Interviewer: A tyrosine sits among greasy side chains on one helix of our target, the LexA repressor from Planctomycetaceae, and a 73-residue minibinder is modelled against that face.

The target sequence: MKRLTEKQKSILSFIRVYIAKMGYSPTVREIGNAFGMRSTNGVSDHLKALERKGRLKRIETMPRGIELVEVPLKLRFCGVVE

The starting binder: QAQRLINRGLRIARRAEAKGLIRKVERTNDLIGQFAFDLQVMPKATAERRFTAELDAVEALVNALKPGQDDDQ

Folding the sequences together gives this model.
């Protein structure tokens, strides 16, 4: 079972809102700024965890290379993606 | 101040999860994501007022509901 932390769930929600409003994904720097994370390495670690858990895909050489993997509500709540 | 509000939201979400309140967990995480976005596009004080009001409302529901007593409201 691949559980998400509450912070990781909140980062996903920010990314979802950002794409819905802007039409493109946020950068790592924008995520860090939104959550008060000064190190882009710390943000990247969360994004890698989310990618390992199947919640997003990422092209790291693209500044806006994040793509969400949509899951049902109950799976999002539990943080389980198979 | 914005960090304190995000941390408060995360605590409310964890409380809701501990009580099995699926819709309240989703609501709270969506509010945090919306707040994080609002900080990018509006005055900080405006975003903080909106988020605080929403957190007050969802926290009241999370505190009042019994474990597993989630609904569509």
């Amino acid at each position: 079972m691949k559980r998400l932390t509450e912070k990781q769930k909140s980062i996903l929600s920010f990314i979802r809102v950002y794409i819905a409003k802007m039409g493109y994904s946020p950068t790592v720097r924008e995520i860090g700024n939104a959550f008060g994370m000064r190190s882009t390495n710390g943000v990247s670690d969360h994004l890698k965890a989310l990618e390992r858990k199947g919640r997003l895909k990422r092209i790291e050489t693209m500044p806006r290379g994040i793509e969400l993997v949509e899951v049902p509500l109950k799976l999002r709540f539990c943080g389980v993606v198979e | 101040q914005a960090q304190r509000l995000i941390n408060r939201g995360l605590r409310i979400a964890r409380r809701a999860e501990a009580k099995g309140l699926i819709r309240k967990v989703e609501r709270t995480n969506d509010l945090i994501g919306q707040f994080a976005f609002d900080l990018q596009v509006m005055p900080k004080a405006t975003a903080e007022r909106r988020f605080t009001a929403e957190l007050d409302a969802v926290e009241a529901l999370v505190n009042a509901l019994k474990p597993g007593q989630d609904d569509d409201q």

Designer: The structures and outcomes we discuss are all computed rather than measured, so real binding may differ. Each variant is compared with its parent, the best design up to that point.

Interviewer: Take Q3F/F37W. Binder Q3, on the first helix, touches target G36, while binder F37, on the second, lies against target F14, V17, Y18, K21 and M22. Does the pair weaken binding?

Designer: Yes, predicted binding is weaker, and the starting design stays the parent. The variant has no reliable placement on the target. Both side chains grow, so crowding is plausible, but neither change can be singled out.

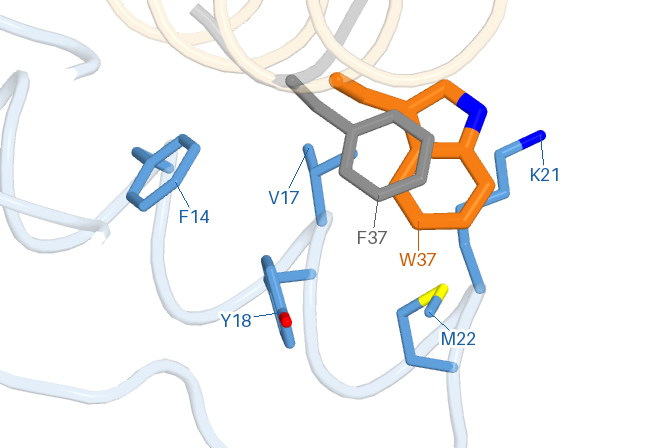
F37W is overlaid on the parent's pose, with the old side chain gray, the new one orange, and target F14, V17, Y18, K21 and M22 blue. Only one of the repeated predictions is pictured each time, with dashes for its possible hydrogen bonds; a bond that most other predictions lack is treated as absent in the text.

Interviewer: F37M alone puts methionine against that same patch. How well does it bind?

Designer: Probably less well than the parent, and its position is uncertain. Methionine is hydrophobic but flexible, and it may not match the way a flat ring fits beside target F14 and Y18.

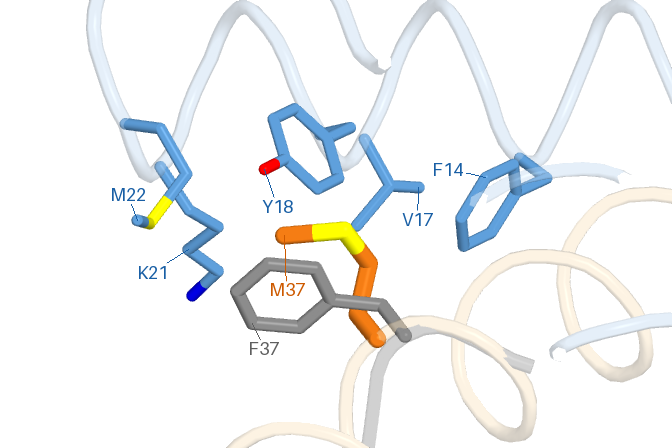
F37M is overlaid on the parent's pose beside target F14, V17, Y18, K21 and M22.

Interviewer: Binder E17, on the first helix, forms a salt bridge with target R3 but sits near the negative charge of target E6. Does E17W bind more tightly than the parent?

Designer: No, it is predicted to bind far less tightly. No dependable arrangement emerges, so I can only infer that a bulky ring suits these charged surroundings poorly.

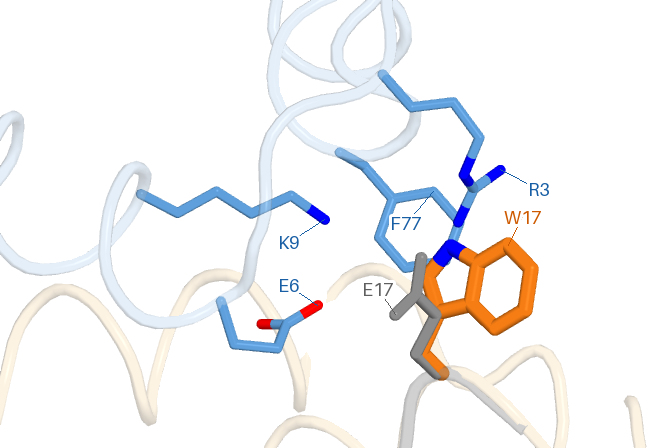
E17W is overlaid on the parent's pose near target R3, E6, K9 and F77.

Interviewer: Binder A36, on the second helix, rests against target F14 and F35. Does A36T make a weaker binder?

Designer: Yes, weaker by prediction, with no clear docking position. Threonine adds a branch and a hydroxyl where the two rings may leave room for little more than a methyl group.

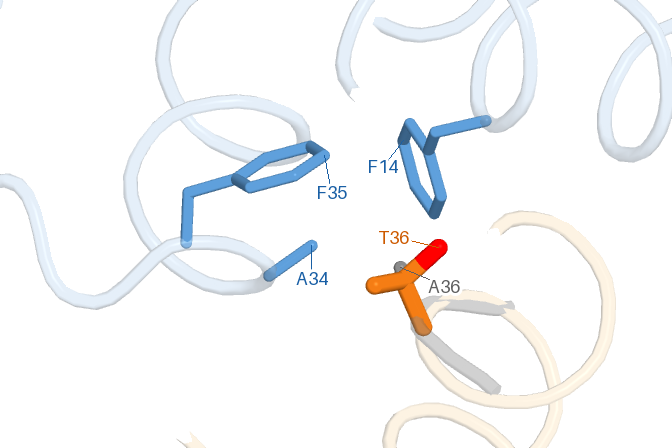
A36T is shown with target F14, A34 and F35.

Interviewer: On the first helix, binder I6 also touches target F35. How is binding after I6F?

Designer: Probably about as good as before, so the parent stays. The new ring still meets target F35, suggesting that another hydrophobic side chain can serve. Elsewhere, binder A13 leaves target E6 and binder N29 loses its hydrogen bonds to target E6 and S10, at no evident net cost.

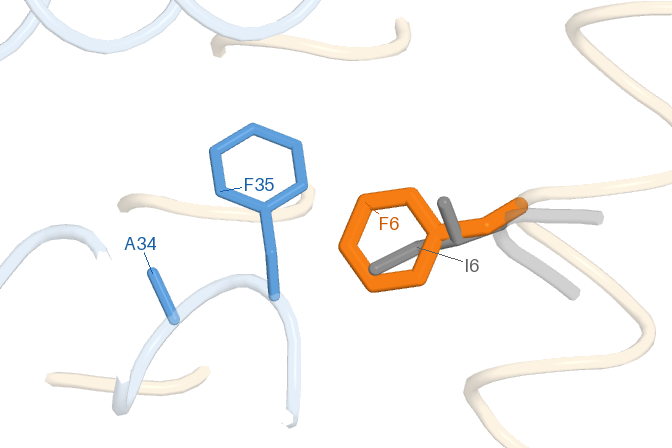
I6F is shown with target A34 and F35.

Interviewer: I6K replaces that same isoleucine beside target F35 with lysine. Does it bind more tightly?

Designer: No, it is expected to bind less tightly, and its placement is unresolved. A charged side chain is probably a poorer cover for target F35 than isoleucine or phenylalanine.

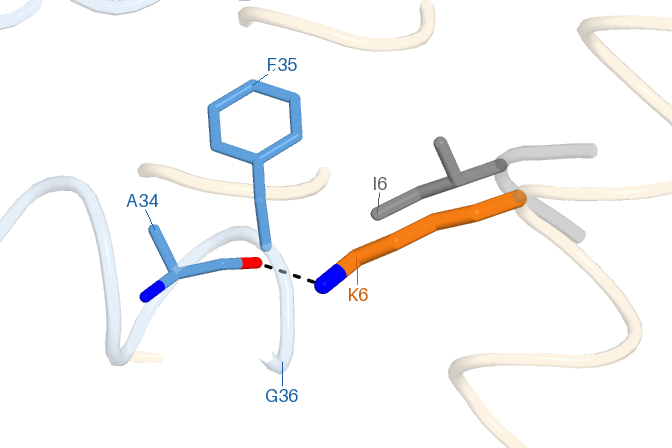
I6K appears beside target A34, F35 and G36.

Interviewer: Binder L39, on the second helix, only grazes target A34. Does L39F weaken binding?

Designer: No, predicted binding is far stronger, and this variant becomes the parent. Binder F39 makes no consistent contact with the target, so the contacts don't explain the gain. Better packing within the binder is one possibility.

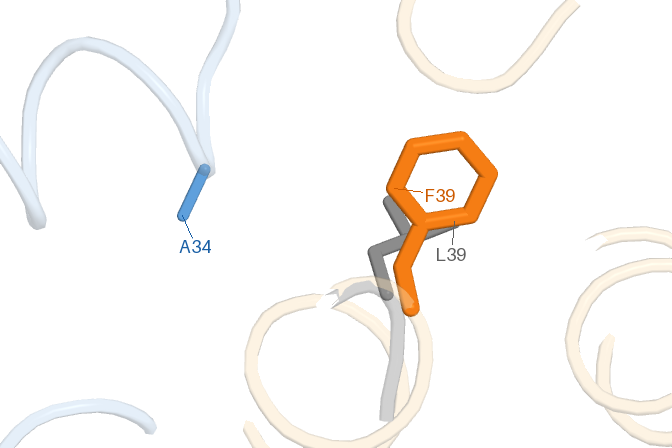
L39F is shown with target A34.

Interviewer: F37V replaces the binder ring that spans target F14, V17, Y18, K21 and M22. How well does that bind?

Designer: Probably far less well than the parent. Valine no longer reaches target M22, though it touches the rest of the patch, and binder D38 gains a salt bridge with target K21. That bridge apparently cannot make up for a smaller hydrophobic surface, and valine also tends to suit helices less well.

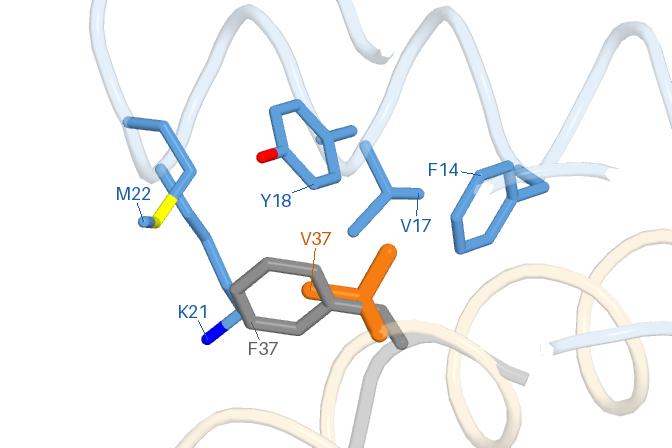
F37V appears among target F14, V17, Y18, K21 and M22.

Interviewer: Consider E17D/V25T. Binder E17 pairs with target R3 near target E6, and binder V25, on the second helix, brushes target E6 and K9. Is binding tighter?

Designer: Yes, it is modelled as tighter, and both changes join L39F in the parent. Binder D17 loses the salt bridge and stays near the like charge of target E6, while binder T25 keeps valine's faint contacts. None of that explains the improvement, and neither change can take the credit alone.

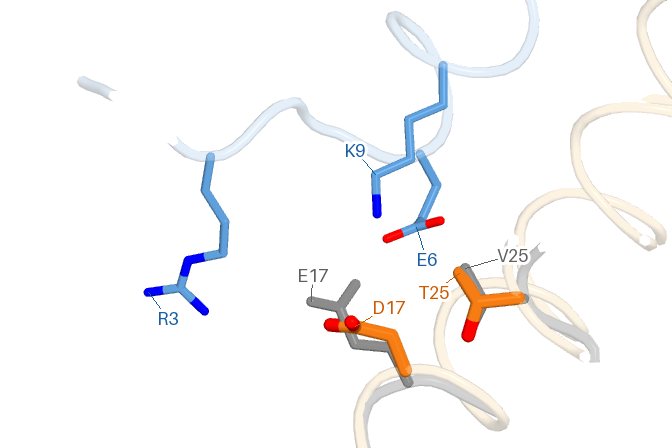
E17D/V25T is shown with target R3, E6 and K9.

Interviewer: F37N puts an amide where the binder's ring meets the patch around target Y18. Does that weaken binding?

Designer: Yes, predicted binding is far weaker, with no trustworthy placement. Asparagine is short and polar, so it probably covers little of the greasy patch and pays a price for shedding water there.

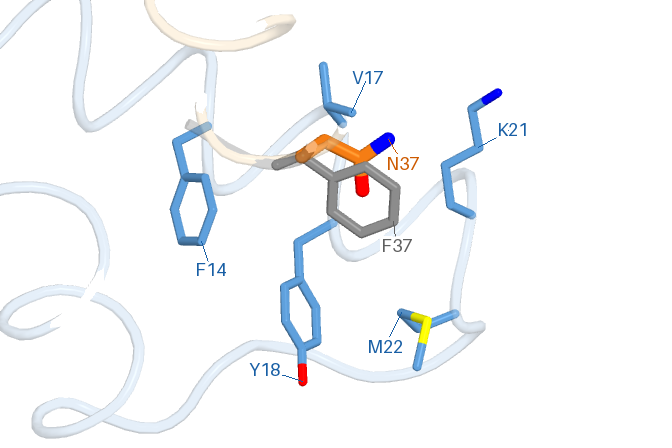
F37N is overlaid on the parent's pose beside target F14, V17, Y18, K21 and M22.

Interviewer: In the parent, N29 on the second helix hydrogen-bonds to target E6 and leans on target K9. How well does the binder do after N29W?

Designer: It probably binds far better, and the change is carried forward. The binder shifts, and its W29 lies against target E6, K9, S10 and F77, with a backbone hydrogen bond to target S13. Binder R14 gains a salt bridge with target E6, and binder I22 reaches target L73 and C78. In exchange, binder Q3 loses a hydrogen bond to the backbone of target G36, and binder L10 leaves target E6 and K7. The broad indole likely helps by spanning the target's helix and its F77 loop.

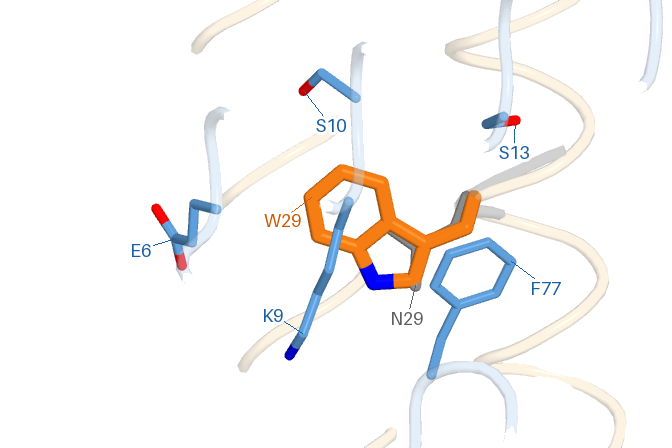
N29W is shown with target E6, K9, S10, S13 and F77, the old binder overlaid on the new pose.

Interviewer: What about I22N/E26D, both on the second helix? Binder I22 touches target L73 and C78. Binder E26 lies against target L73, R76 and F77, forming a salt bridge with that arginine. Does this variant bind more tightly?

Designer: No, about as tightly by prediction, so neither change is kept. Binder N22 touches target K74 and C78, while binder D26 loses target F77 but keeps its other contacts, including the bridge. This end of the interface seems accommodating.

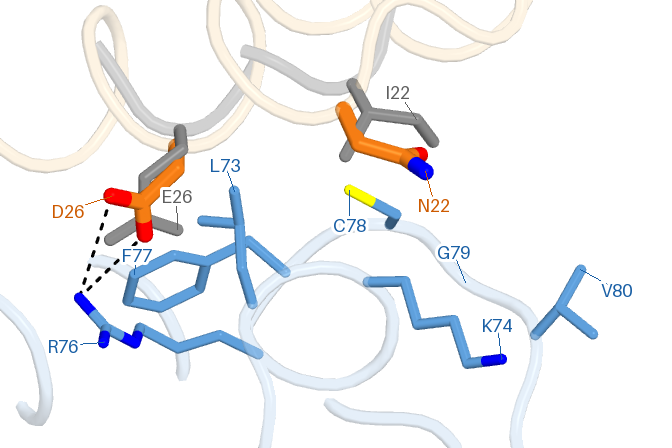
I22N/E26D is shown with target residues including L73, K74, R76, F77 and C78.

Interviewer: In D30N/F37L, the old binder D30, on the second helix, only skims target S13 and V17, and binder F37 covers the patch around target Y18. Is this a weaker binder?

Designer: Yes, it is expected to be far weaker, and it has no settled position. Losing the ring is a plausible cause, given the other substitutions there, but removing the aspartate's charge could also contribute.

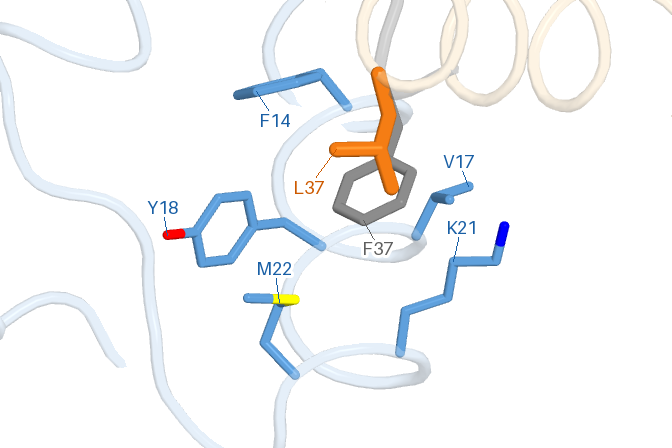
F37L appears among target F14, V17, Y18, K21 and M22.

Interviewer: And F37W by itself, enlarging the ring on that patch? How well does it bind?

Designer: Probably far less well than the parent. Tryptophan touches the same target residues, but the binder moves. Its L10 and R14 come to rest on target E6, and its D30 hydrogen-bonds to target S13. Meanwhile, binder I22 loses target L73 and C78, and binder R23 also loses target L73. I infer that fitting the larger ring draws the other end of the helix away from its partners.

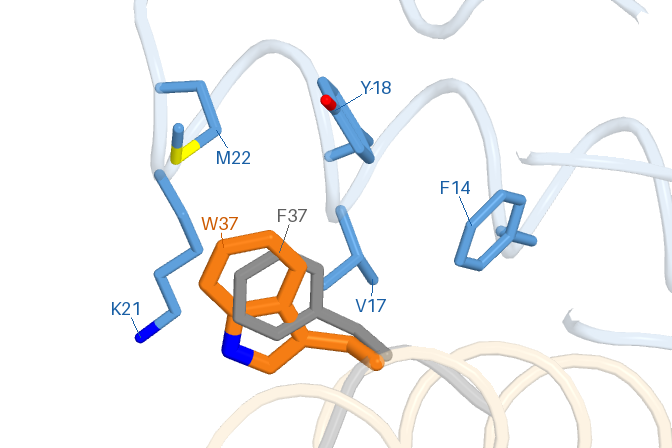
F37W is shown with target F14, V17, Y18, K21 and M22.

Interviewer: D30I puts a hydrophobic side chain where the binder's aspartate lightly touches target S13 and V17. Does it bind more tightly?

Designer: No, far less tightly in the prediction. Isoleucine makes the same marginal contacts, the binder shifts, and its I22 and T25 both lose target C78. The added grease finds little to bury itself against, and aspartate may help orient the helix, though its contacts don't show how.

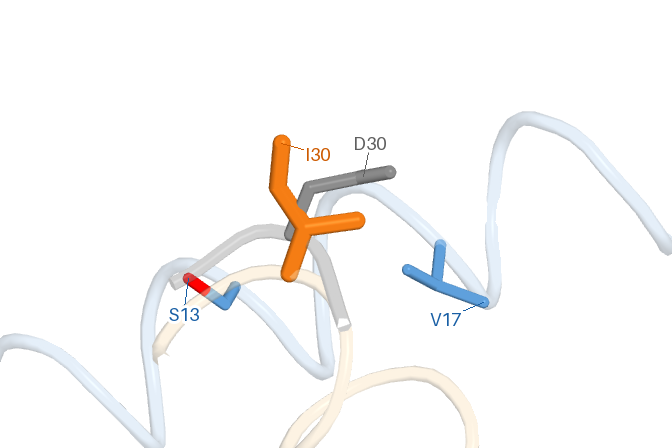
D30I appears beside target S13 and V17.

Interviewer: E26D alone shortens the binder glutamate that touches target L73 and F77 and pairs with target R76. Does it weaken binding?

Designer: No, predicted binding is essentially unchanged, and the parent keeps E26. Aspartate gives up target F77 but holds on to target L73 and the salt bridge, so length seems to matter little. Comparing this with I22N/E26D suggests that I22N is roughly neutral too.

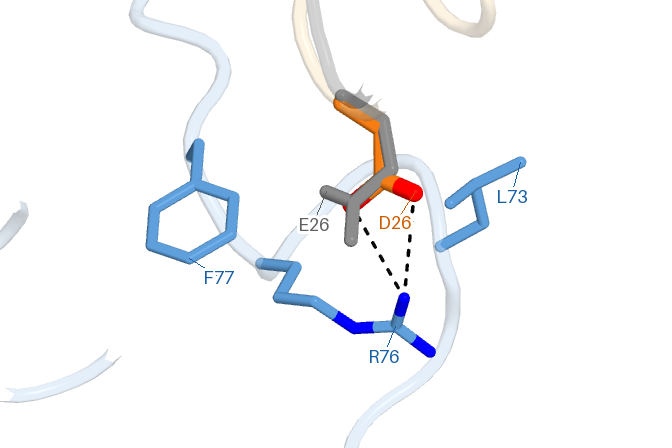
E26D is shown with target L73, R76 and F77.

Interviewer: Binder G33, on the second helix, makes a backbone hydrogen bond to target S13. How is binding after G33A?

Designer: Probably far poorer, and the binder can't be placed with any certainty. Alanine usually favors a helix, but here the two chains may approach so closely that even a methyl group gets in the way.

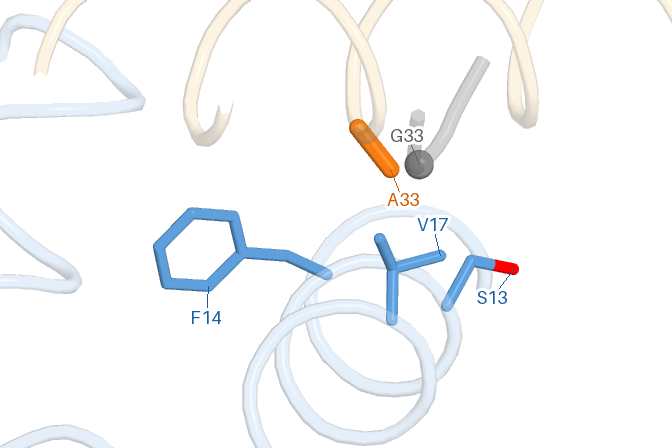
G33A appears beside target S13, F14 and V17.

Interviewer: E26L/A36S replaces the binder glutamate paired with target R76 and the binder alanine against target F14 and F35. Does it bind more tightly than the parent?

Designer: No, it is predicted to bind far less tightly, with no convincing arrangement. Leucine cannot form the salt bridge, and serine brings a hydroxyl to a hydrophobic spot. Either or both could be responsible.

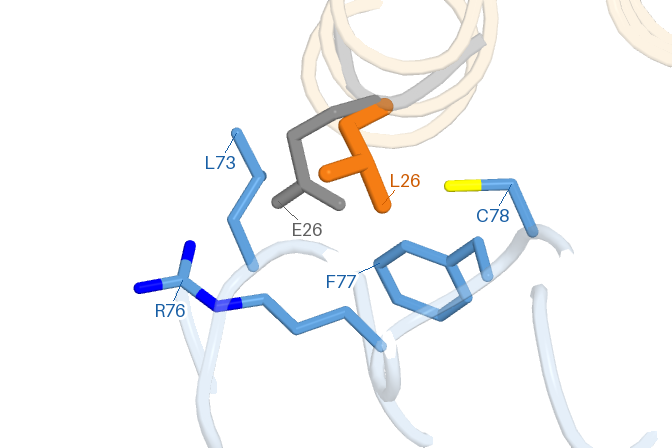
E26L is overlaid on the parent's pose near target L73, R76, F77 and C78.

Interviewer: Which design comes out best overall?

Designer: The one carrying E17D/V25T/N29W/L39F. It is predicted to bind far better than the start, and its interface is modelled with confidence.

Its sequence: QAQRLINRGLRIARRADAKGLIRKTERTWDLIGQFAFDFQVMPKATAERRFTAELDAVEALVNALKPGQDDDQ

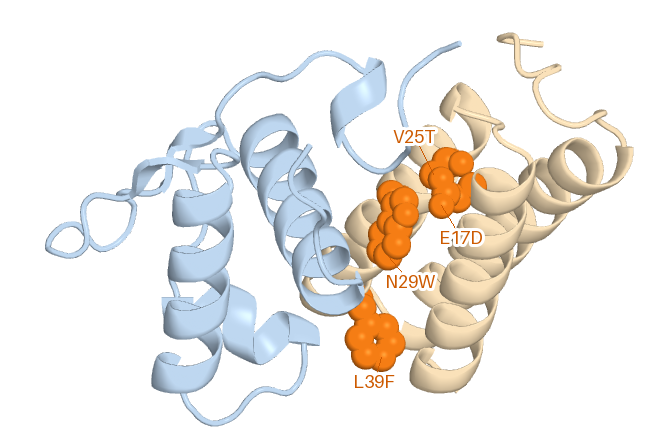
The whole final complex shows the target in pale blue and the binder in pale orange, with side chains that differ from the start as orange spheres.

Interviewer: So what does this target want from a binder?

Designer: The predictions favor an interface carried by the binder's second helix, with aromatic side chains flanking very small ones. Binder W29 spans the target's helix and its F77 loop, and binder F37 covers target F14, V17, Y18, K21 and M22. Between them, binder G33 and A36 appear to allow a close approach to target S13, F14 and F35.

Around that core, they favor a hydrophobic side chain over lysine at binder position 6. Either acid serves at binder position 26, opposite target R76, and binder position 22 seems tolerant. They also favor binder F39 and the D17/T25 pair, for reasons the contacts leave open.

They argue against tryptophan at binder position 17, isoleucine at 30, added bulk at 33 or 36, and smaller, larger or polar replacements for the phenylalanine at 37.